# A helical minibinder against a NarL/FixJ response regulator

A surface that mixes exposed hydrocarbon with acidic side chains poses an awkward problem: a binder has to cover the greasy parts without stripping water from charges that it cannot pair. Such was the site on this target, a DNA-binding NarL/FixJ family response regulator from Hansschlegelia.

The target sequence, possibly a single domain of the protein: MRVLILEDQAIVGLEVEAIVRARLPGATVTLAATIREGRDVARGTVDLALLDIDVADGKTYELASDLDRAGARVIFVSGSTRADTPQGLTHLAFISKPFSHFEIVRAIEEACAEAPRARRTEDL

The starting design, a 64-residue minibinder: PPVADMSPEELEERRAELYDRNYAEIEEDYAKRGKKMTDAEYEEMLALLPFAVDLVMRREAAAQ

Modelled complex:
């Protein structure tokens, strides 16, 4: 399982990485600070992404949409309000900062329990 | 100067500055999280400080 974490605050990103590694000990985890770095990782396979919305080079909504369409499970972890989420992304899990470790673990477990890759019948 | 060009003294000073900055971030997060963060989780975050300093320095070097 390949996991992308996109967070530009180093301590917060490492905290989330530690939670992910503890819950998914076999995962390959990449920590990125910018959308550009996140897109470089997304050229390969991403199974799970935990994304802050506001990072140094903009908002991660478009990257989140691209990852979701590619079949990755996407979780927002952000101080931004859920109410600002674009309509096409409101189905994605959202964790508000400040978060608890339990909230991160629960979101990972729920994402991993879902059917592999979201599919729409009209998208054939 | 770029991180790659820093003297040992400059590197040590930068590391100390980053340590204090990341420590302040942990203290602020701990205060904001209140009941959402246990004392054990707080101690785990403090253990991340050296790794956070290293990560910030690597990011600064890559940006330079």
């Amino acid at each position: 399982m390949r996991v992308l974490i996109l967070e530009d605050q180093a301590i917060v990103g490492l905290e989330v990485e530690a939670i992910v590694r503890a819950r998914l000990p076999g995962a390959t985890v990449t920590l990125a600070a910018t959308i550009r770095e996140g897109r470089d990782v997304a050229r390969g396979t991403v199974d799970l992404a935990l994304l802050d919305i506001d990072v140094a080079d903009g908002k991660t909504y478009e990257l989140a949409s691209d990852l979701d369409r590619a079949g990755a499970r996407v979780i927002f972890v952000s101080g931004s309000t859920r109410a600002d989420t674009p309509q096409g992304l409101t189905h994605l899990a959202f964790i508000s900062k400040p978060f608890s470790h339990f909230e991160i673990v629960r979101a990972i477990e729920e994402a991993c329990a879902e059917a592999p890759r979201a599919r729409r019948t009209e998208d054939l | 100067p770029p991180v790659a060009d820093m003297s040992p003294e400059e590197l040590e000073e930068r590391r100390a500055e980053l340590y204090d900055r990341n420590y302040a971030e942990i203290e602020e997060d701990y205060a904001k999280r209140g009941k959402k963060m246990t004392d054990a989780e707080y101690e785990e975050m403090l253990a991340l400080l050296p790794f956070a300093v290293d990560l910030v320095m690597r990011r600064e070097a890559a940006a330079q």

Structures and changes in binding alike were predicted by computer, and none was measured at the bench.

The target offered a helix bearing Ala10, Ile11, Val12, Leu14 and Glu15, and a nearby loop bearing Lys97 and Pro98. The binder's first helix reached both, while its second lay along the target helix. Each candidate was made from, and compared with, the best design up to that point, called the parent sequence.

## The two helices

The first candidate changed arginine 33 to tyrosine, glutamate 41 to leucine and leucine 48 to isoleucine, and it ranked far worse. On the binder's first helix, Arg33 had formed a salt bridge with target Glu15. On the second, Glu41 had rested against target His101, and Leu48 against target Ile11, Leu14 and Glu15. The variant could not be placed reliably, and no single mutation could be blamed.

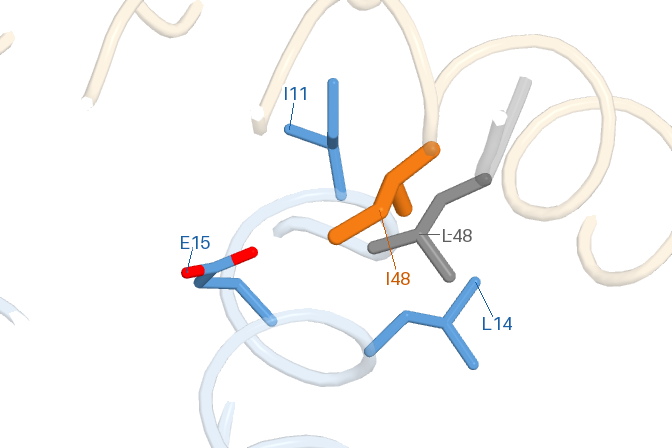
Leucine 48 to isoleucine, with the old side chain in gray, the new one in orange, and target Ile11, Leu14 and Glu15 in blue. These views use one predicted model apiece and draw its polar contacts as dashes; the description keeps to bonds found in a majority of the models.

Mutating glutamate 41 to tyrosine, glutamate 44 to arginine and alanine 52 to leucine brought a large predicted loss. In the binder's second helix, Glu41 had met target His101, Glu44 had grazed it, and Ala52 had sat against target Ile11. The larger side chains may have crowded this face, but there was no dependable arrangement in which to check.

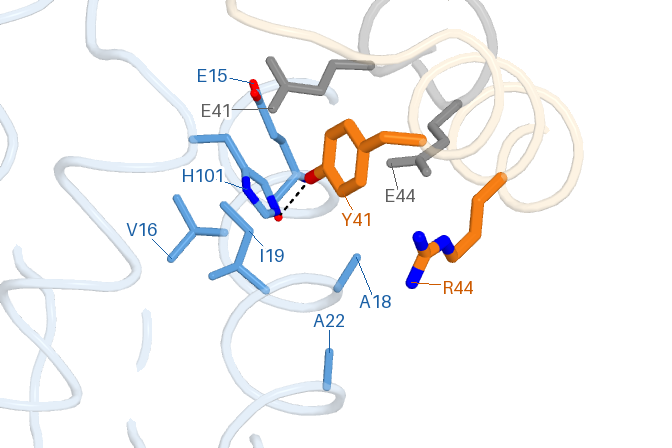
Glutamate 41 to tyrosine and glutamate 44 to arginine, with target residues including Glu15, Ile19 and His101.

With aspartate 29 changed to methionine, the binder was predicted to bind much more tightly. Its Asp29, in the first helix, had hardly reached target Val12, whereas Met29 settled against it. A flexible, nonpolar side chain probably suited valine better than a short carboxylate that is costly to dehydrate. Binder Glu25 also gained a hydrogen bond to target Gln9, while binder Leu48 left target Glu15. This candidate became the parent sequence.

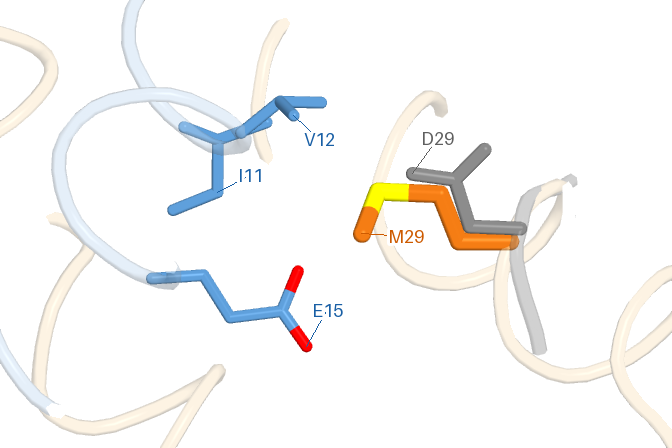
Aspartate 29 to methionine, beside target Ile11, Val12 and Glu15.

## The second helix along Ile11 and Leu14

Computed binding went down on changing leucine 48 to tryptophan. The indole kept leucine's contacts with target Ile11 and Leu14 and added Glu15 and Ala18. However, binder Ala52 came away from target Ile11, and the hydrogen bond to target Gln9 disappeared. The ring may have won its extra surface by propping the neighbouring interface open.

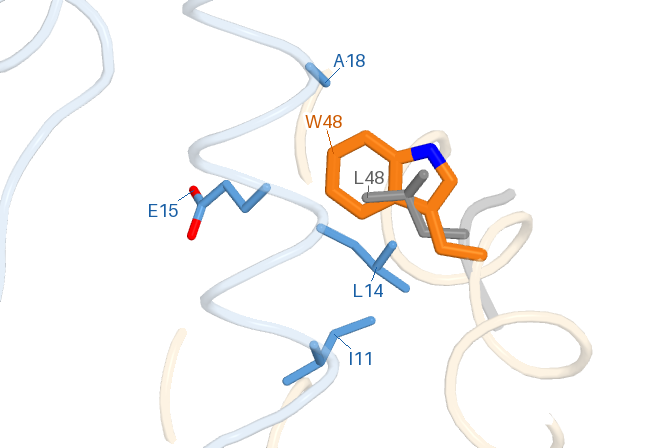
Leucine 48 to tryptophan, with target Ile11, Leu14, Glu15 and Ala18.

A candidate combining glutamate 41 to arginine, alanine 52 to glycine and leucine 55 to phenylalanine ranked far worse. The original residues had covered target His101, Ile11, and the Ala10 and Leu14 pair, respectively, and their replacements had no trustworthy placement. Glycine removes a methyl group and tends to loosen helices, though its effect was not isolated here.

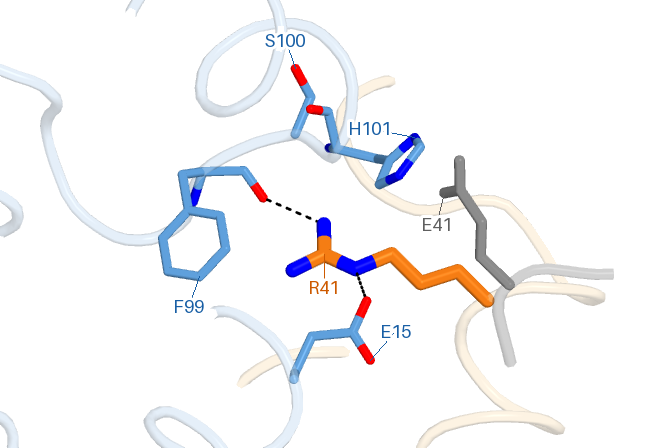
Glutamate 41 to arginine, with target Glu15, Phe99, Ser100 and His101.

Changing leucine 55 to glutamate gave a predicted loss. Binder Glu55 still met target Ala10 but exchanged target Leu14 for Leu31, and binder Arg33 no longer lay against target Phe99. The likely cost was placing a carboxylate among nonpolar groups with nothing to balance its charge.

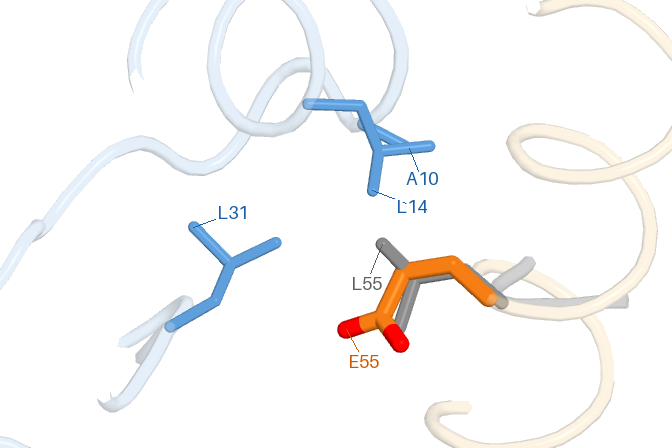
Leucine 55 to glutamate, among target Ala10, Leu14 and Leu31.

## Around target Glu15 and the Pro98 loop

The candidate with arginine 33 mutated to lysine was predicted to bind more weakly. Binder Lys33 kept arginine's hydrogen bond to the backbone of target Phe99 and lay against Pro98 and Phe99, but the shorter side chain made no salt bridge with target Glu15. Binder Leu48 also slipped from target Ile11 to Glu15, and the bond to target Gln9 was lost. Keeping the charge had not preserved the fit.

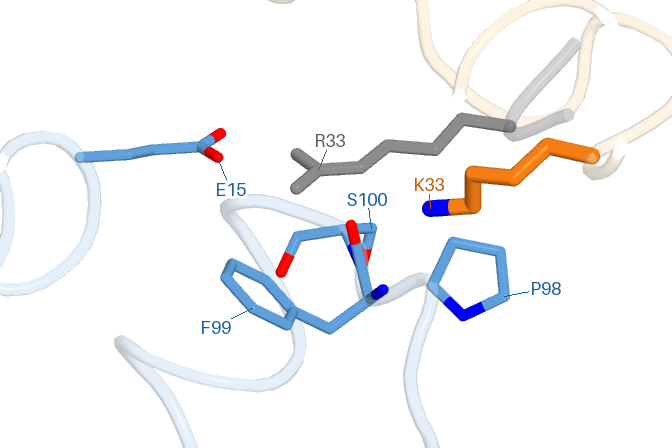
Arginine 33 to lysine, with target Glu15, Pro98, Phe99 and Ser100.

Mutating methionine 45 to aspartate lowered computed binding. In the binder's second helix, Met45 had been a neutral neighbour for target Glu15. Asp45 stayed in contact but brought two negative charges together, presumably at a cost. Target Ile11 lost binder Leu48 while picking up binder Asn22 and Met29.

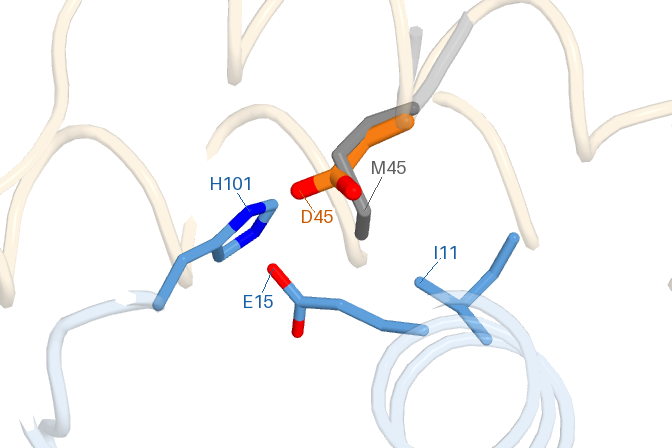
Methionine 45 to aspartate, with target Ile11, Glu15 and His101.

With arginine 33 changed to histidine, the design ranked worse. The compact ring touched only target Pro98, giving up both the salt bridge and the backbone hydrogen bond. As with lysine, binder Leu48 left target Ile11 and binder Glu25 lost its bond to target Gln9, suggesting a disturbance that reached both helices.

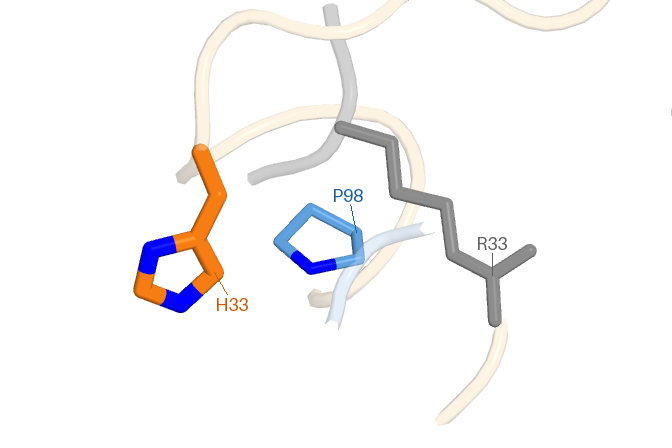
Arginine 33 to histidine beside target Pro98, with the old binder laid onto the new pose.

## The polar margins

Together, glutamate 25 to arginine, leucine 48 to alanine and arginine 59 to phenylalanine produced a large predicted loss. Near the end of the binder's second helix, Arg59 had donated hydrogen bonds to the backbone of target Glu7 and Asp8, which a phenyl ring cannot do. The binder's partners for target Gln9, Ile11 and Leu14 changed at the same time, and no credible complex emerged to separate these effects.

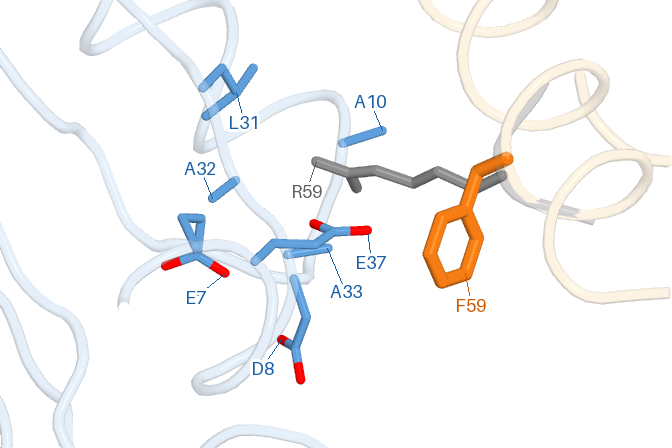
Arginine 59 to phenylalanine near target Glu7, Asp8 and Ala33, with the variant laid onto the earlier design's pose.

Shortening glutamate 41 to aspartate left computed binding about the same. Binder Asp41 stayed against target His101 and added a hydrogen bond to it. Such a bond may be worth little where water can serve equally well, and the parent sequence kept Glu41.

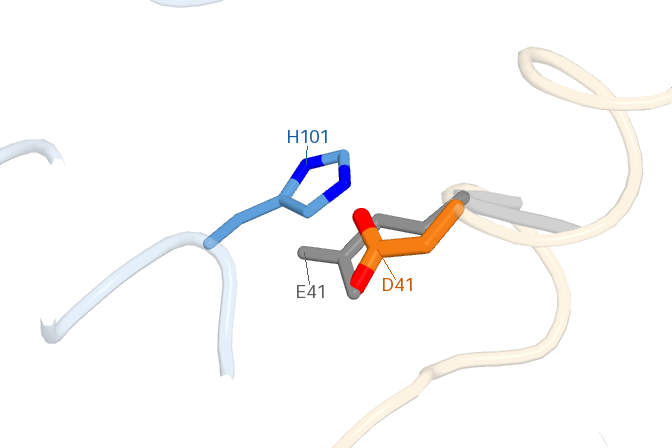
Glutamate 41 to aspartate, next to target His101.

A candidate carrying glutamate 25 to aspartate, methionine 29 to tyrosine and phenylalanine 51 to tyrosine was predicted to bind far more weakly. Binder Asp25 only brushed target Gln9, and binder Tyr29 lay on target Pro98 instead of Val12. Binder position 51 remained marginal to target Leu14, while binder Leu48 lost target Ile11. Uncovering Val12 and Ile11 plausibly contributed, although the mutations were not tested separately.

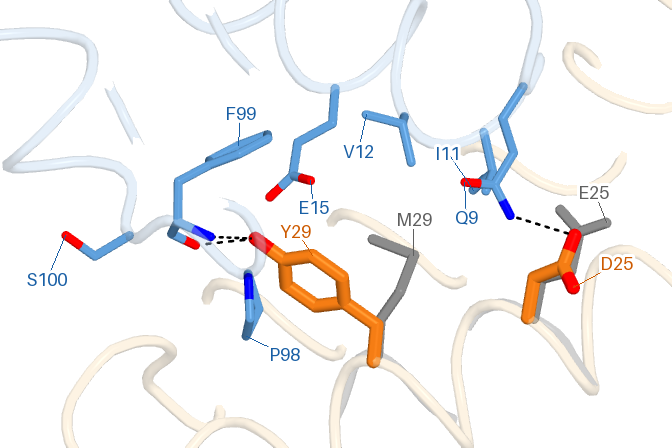
Methionine 29 to tyrosine and glutamate 25 to aspartate, with target residues including Gln9, Val12 and Pro98.

## The nonpolar surfaces of Ile11 and Pro98

Trimming leucine 48 to valine sent computed binding down. Leucine had spanned target Ile11 and Leu14, but valine made no lasting contact, and binder Asn22 now met target Ile11. With tryptophan also disfavored, this position seemed to need leucine's reach without much extra bulk.

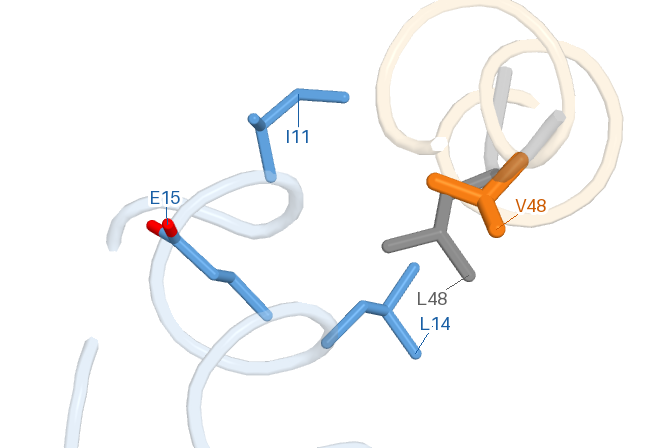
Leucine 48 to valine, opposite target Ile11, Leu14 and Glu15.

Changing arginine 33 to leucine made essentially no difference to the ranking, and it was not carried forward. Binder Leu33 lay against target Pro98 and Phe99 with neither of arginine's polar bonds, and binder Lys32 joined it on Pro98. The salt bridge therefore looked dispensable. All three single substitutions here lost the bond to target Gln9, but only leucine kept binder Leu48 on target Ile11, which may explain why it fared better than lysine or histidine.

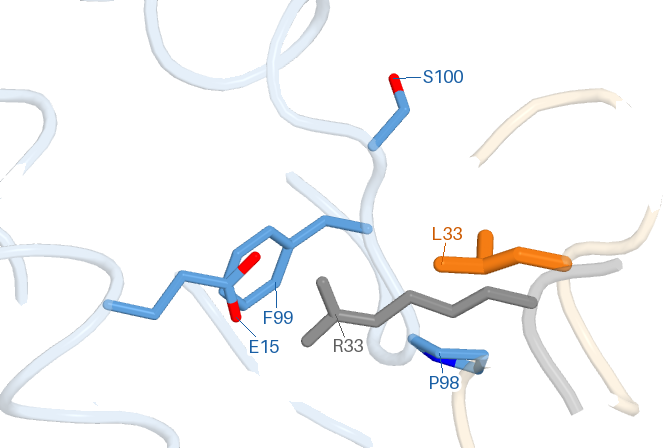
Arginine 33 to leucine, with target Glu15, Pro98, Phe99 and Ser100.

## The binder's acidic surface

The combination of glutamate 10 to glutamine, glutamate 25 to glutamine and isoleucine 26 to threonine gave a predicted gain. In the binder's first helix, position 10 had no persistent target contact before or after, Gln25 merely skimmed target Gln9, and Thr26 largely gave up isoleucine's hold on target Ile11.

The binder shifted, bringing its Met29 onto target Lys97 and Pro98 and its Tyr30 onto Pro98. Its Arg33, Glu41 and Met45 lost their packing against target Phe99, His101 and Glu15, respectively. Better coverage of the loop may have outweighed those losses, but no one mutation could take the credit. All three entered the parent sequence.

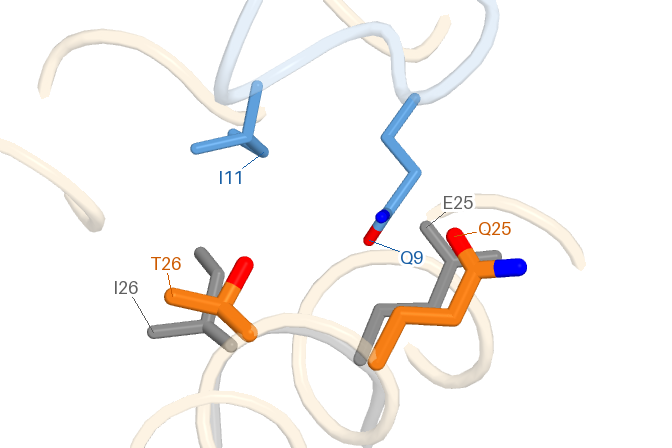
Glutamate 25 to glutamine and isoleucine 26 to threonine near target Gln9 and Ile11, with the old binder laid onto the new pose.

Mutating glutamate 9 to glycine, glutamate 13 to alanine and glutamate 28 to glycine drove computed binding sharply down. None of these binder residues had held a steady contact with the target, and the variant's placement was uncertain, so contacts did not explain the result. The glycines may have destabilized the first helix.

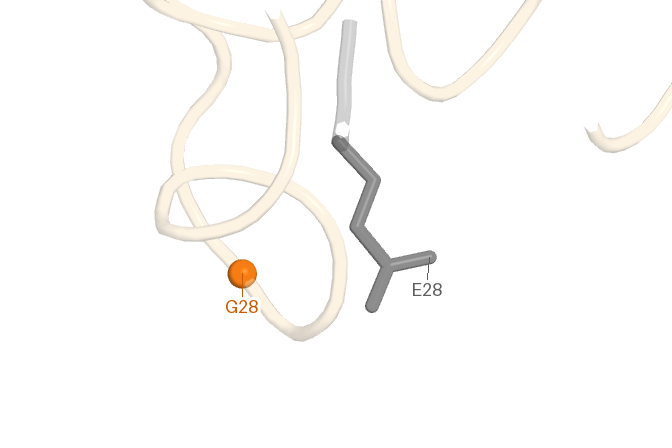
Glutamate 28 to glycine, with the variant laid onto the earlier design's pose and no target residue close enough to draw.

With glutamate 44 changed to arginine, predicted binding was about level, and the parent sequence stood. Binder Glu44 had sat close to the like charge of target Glu15 while hydrogen bonding to target His101. Arg44 formed a salt bridge with Glu15 but let go of His101, so the two effects may have cancelled.

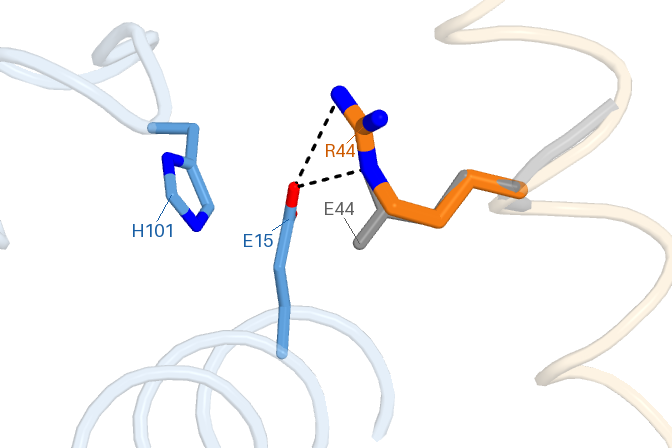
Glutamate 44 to arginine, with target Glu15 and His101.

## The whole interface

The best design carried aspartate 29 to methionine, glutamate 10 to glutamine, glutamate 25 to glutamine and isoleucine 26 to threonine. It ranked far better than the start, and its interface was predicted with confidence.

Its sequence: PPVADMSPEQLEERRAELYDRNYAQTEEMYAKRGKKMTDAEYEEMLALLPFAVDLVMRREAAAQ

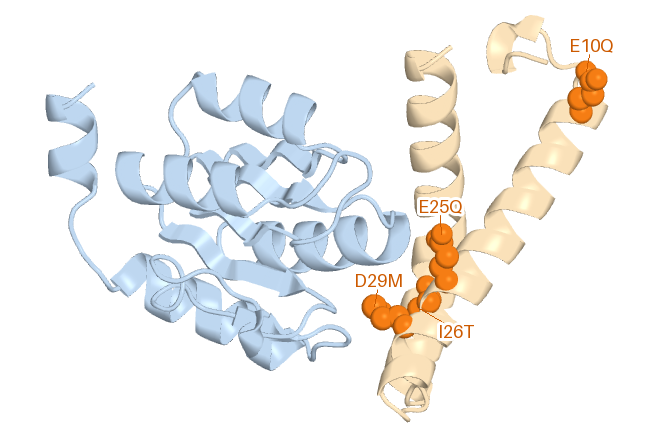
The whole final complex, with the target in pale blue, the binder in pale orange and side chains that differ from the start as orange spheres.

Above all, the predictions favored a flexible, nonpolar side chain at binder position 29, where methionine spanned target Val12, Lys97 and Pro98, with the binder's aromatic Tyr30 alongside. The second helix supplied a matching aliphatic face, its Leu49, small Ala52 and Leu55 covering target Ala10, Ile11 and Leu14. At binder position 48, which ended against target Glu15, leucine had been preferred to both a smaller and a larger residue.

Polar contacts completed the modelled interface. Binder Arg33 and Arg59 donated hydrogen bonds to the backbone of target Gly79 and Asp8, respectively, and binder Glu44 bonded to target His101, though leucine had been tolerated at 33 and arginine at 44. An added hydrogen bond or salt bridge did not by itself bring a predicted gain. The predictions disfavored acidic side chains at binder positions 29, 45 and 55, lysine or histidine at 33 and, less certainly because they came with other mutations, glycines within the helices.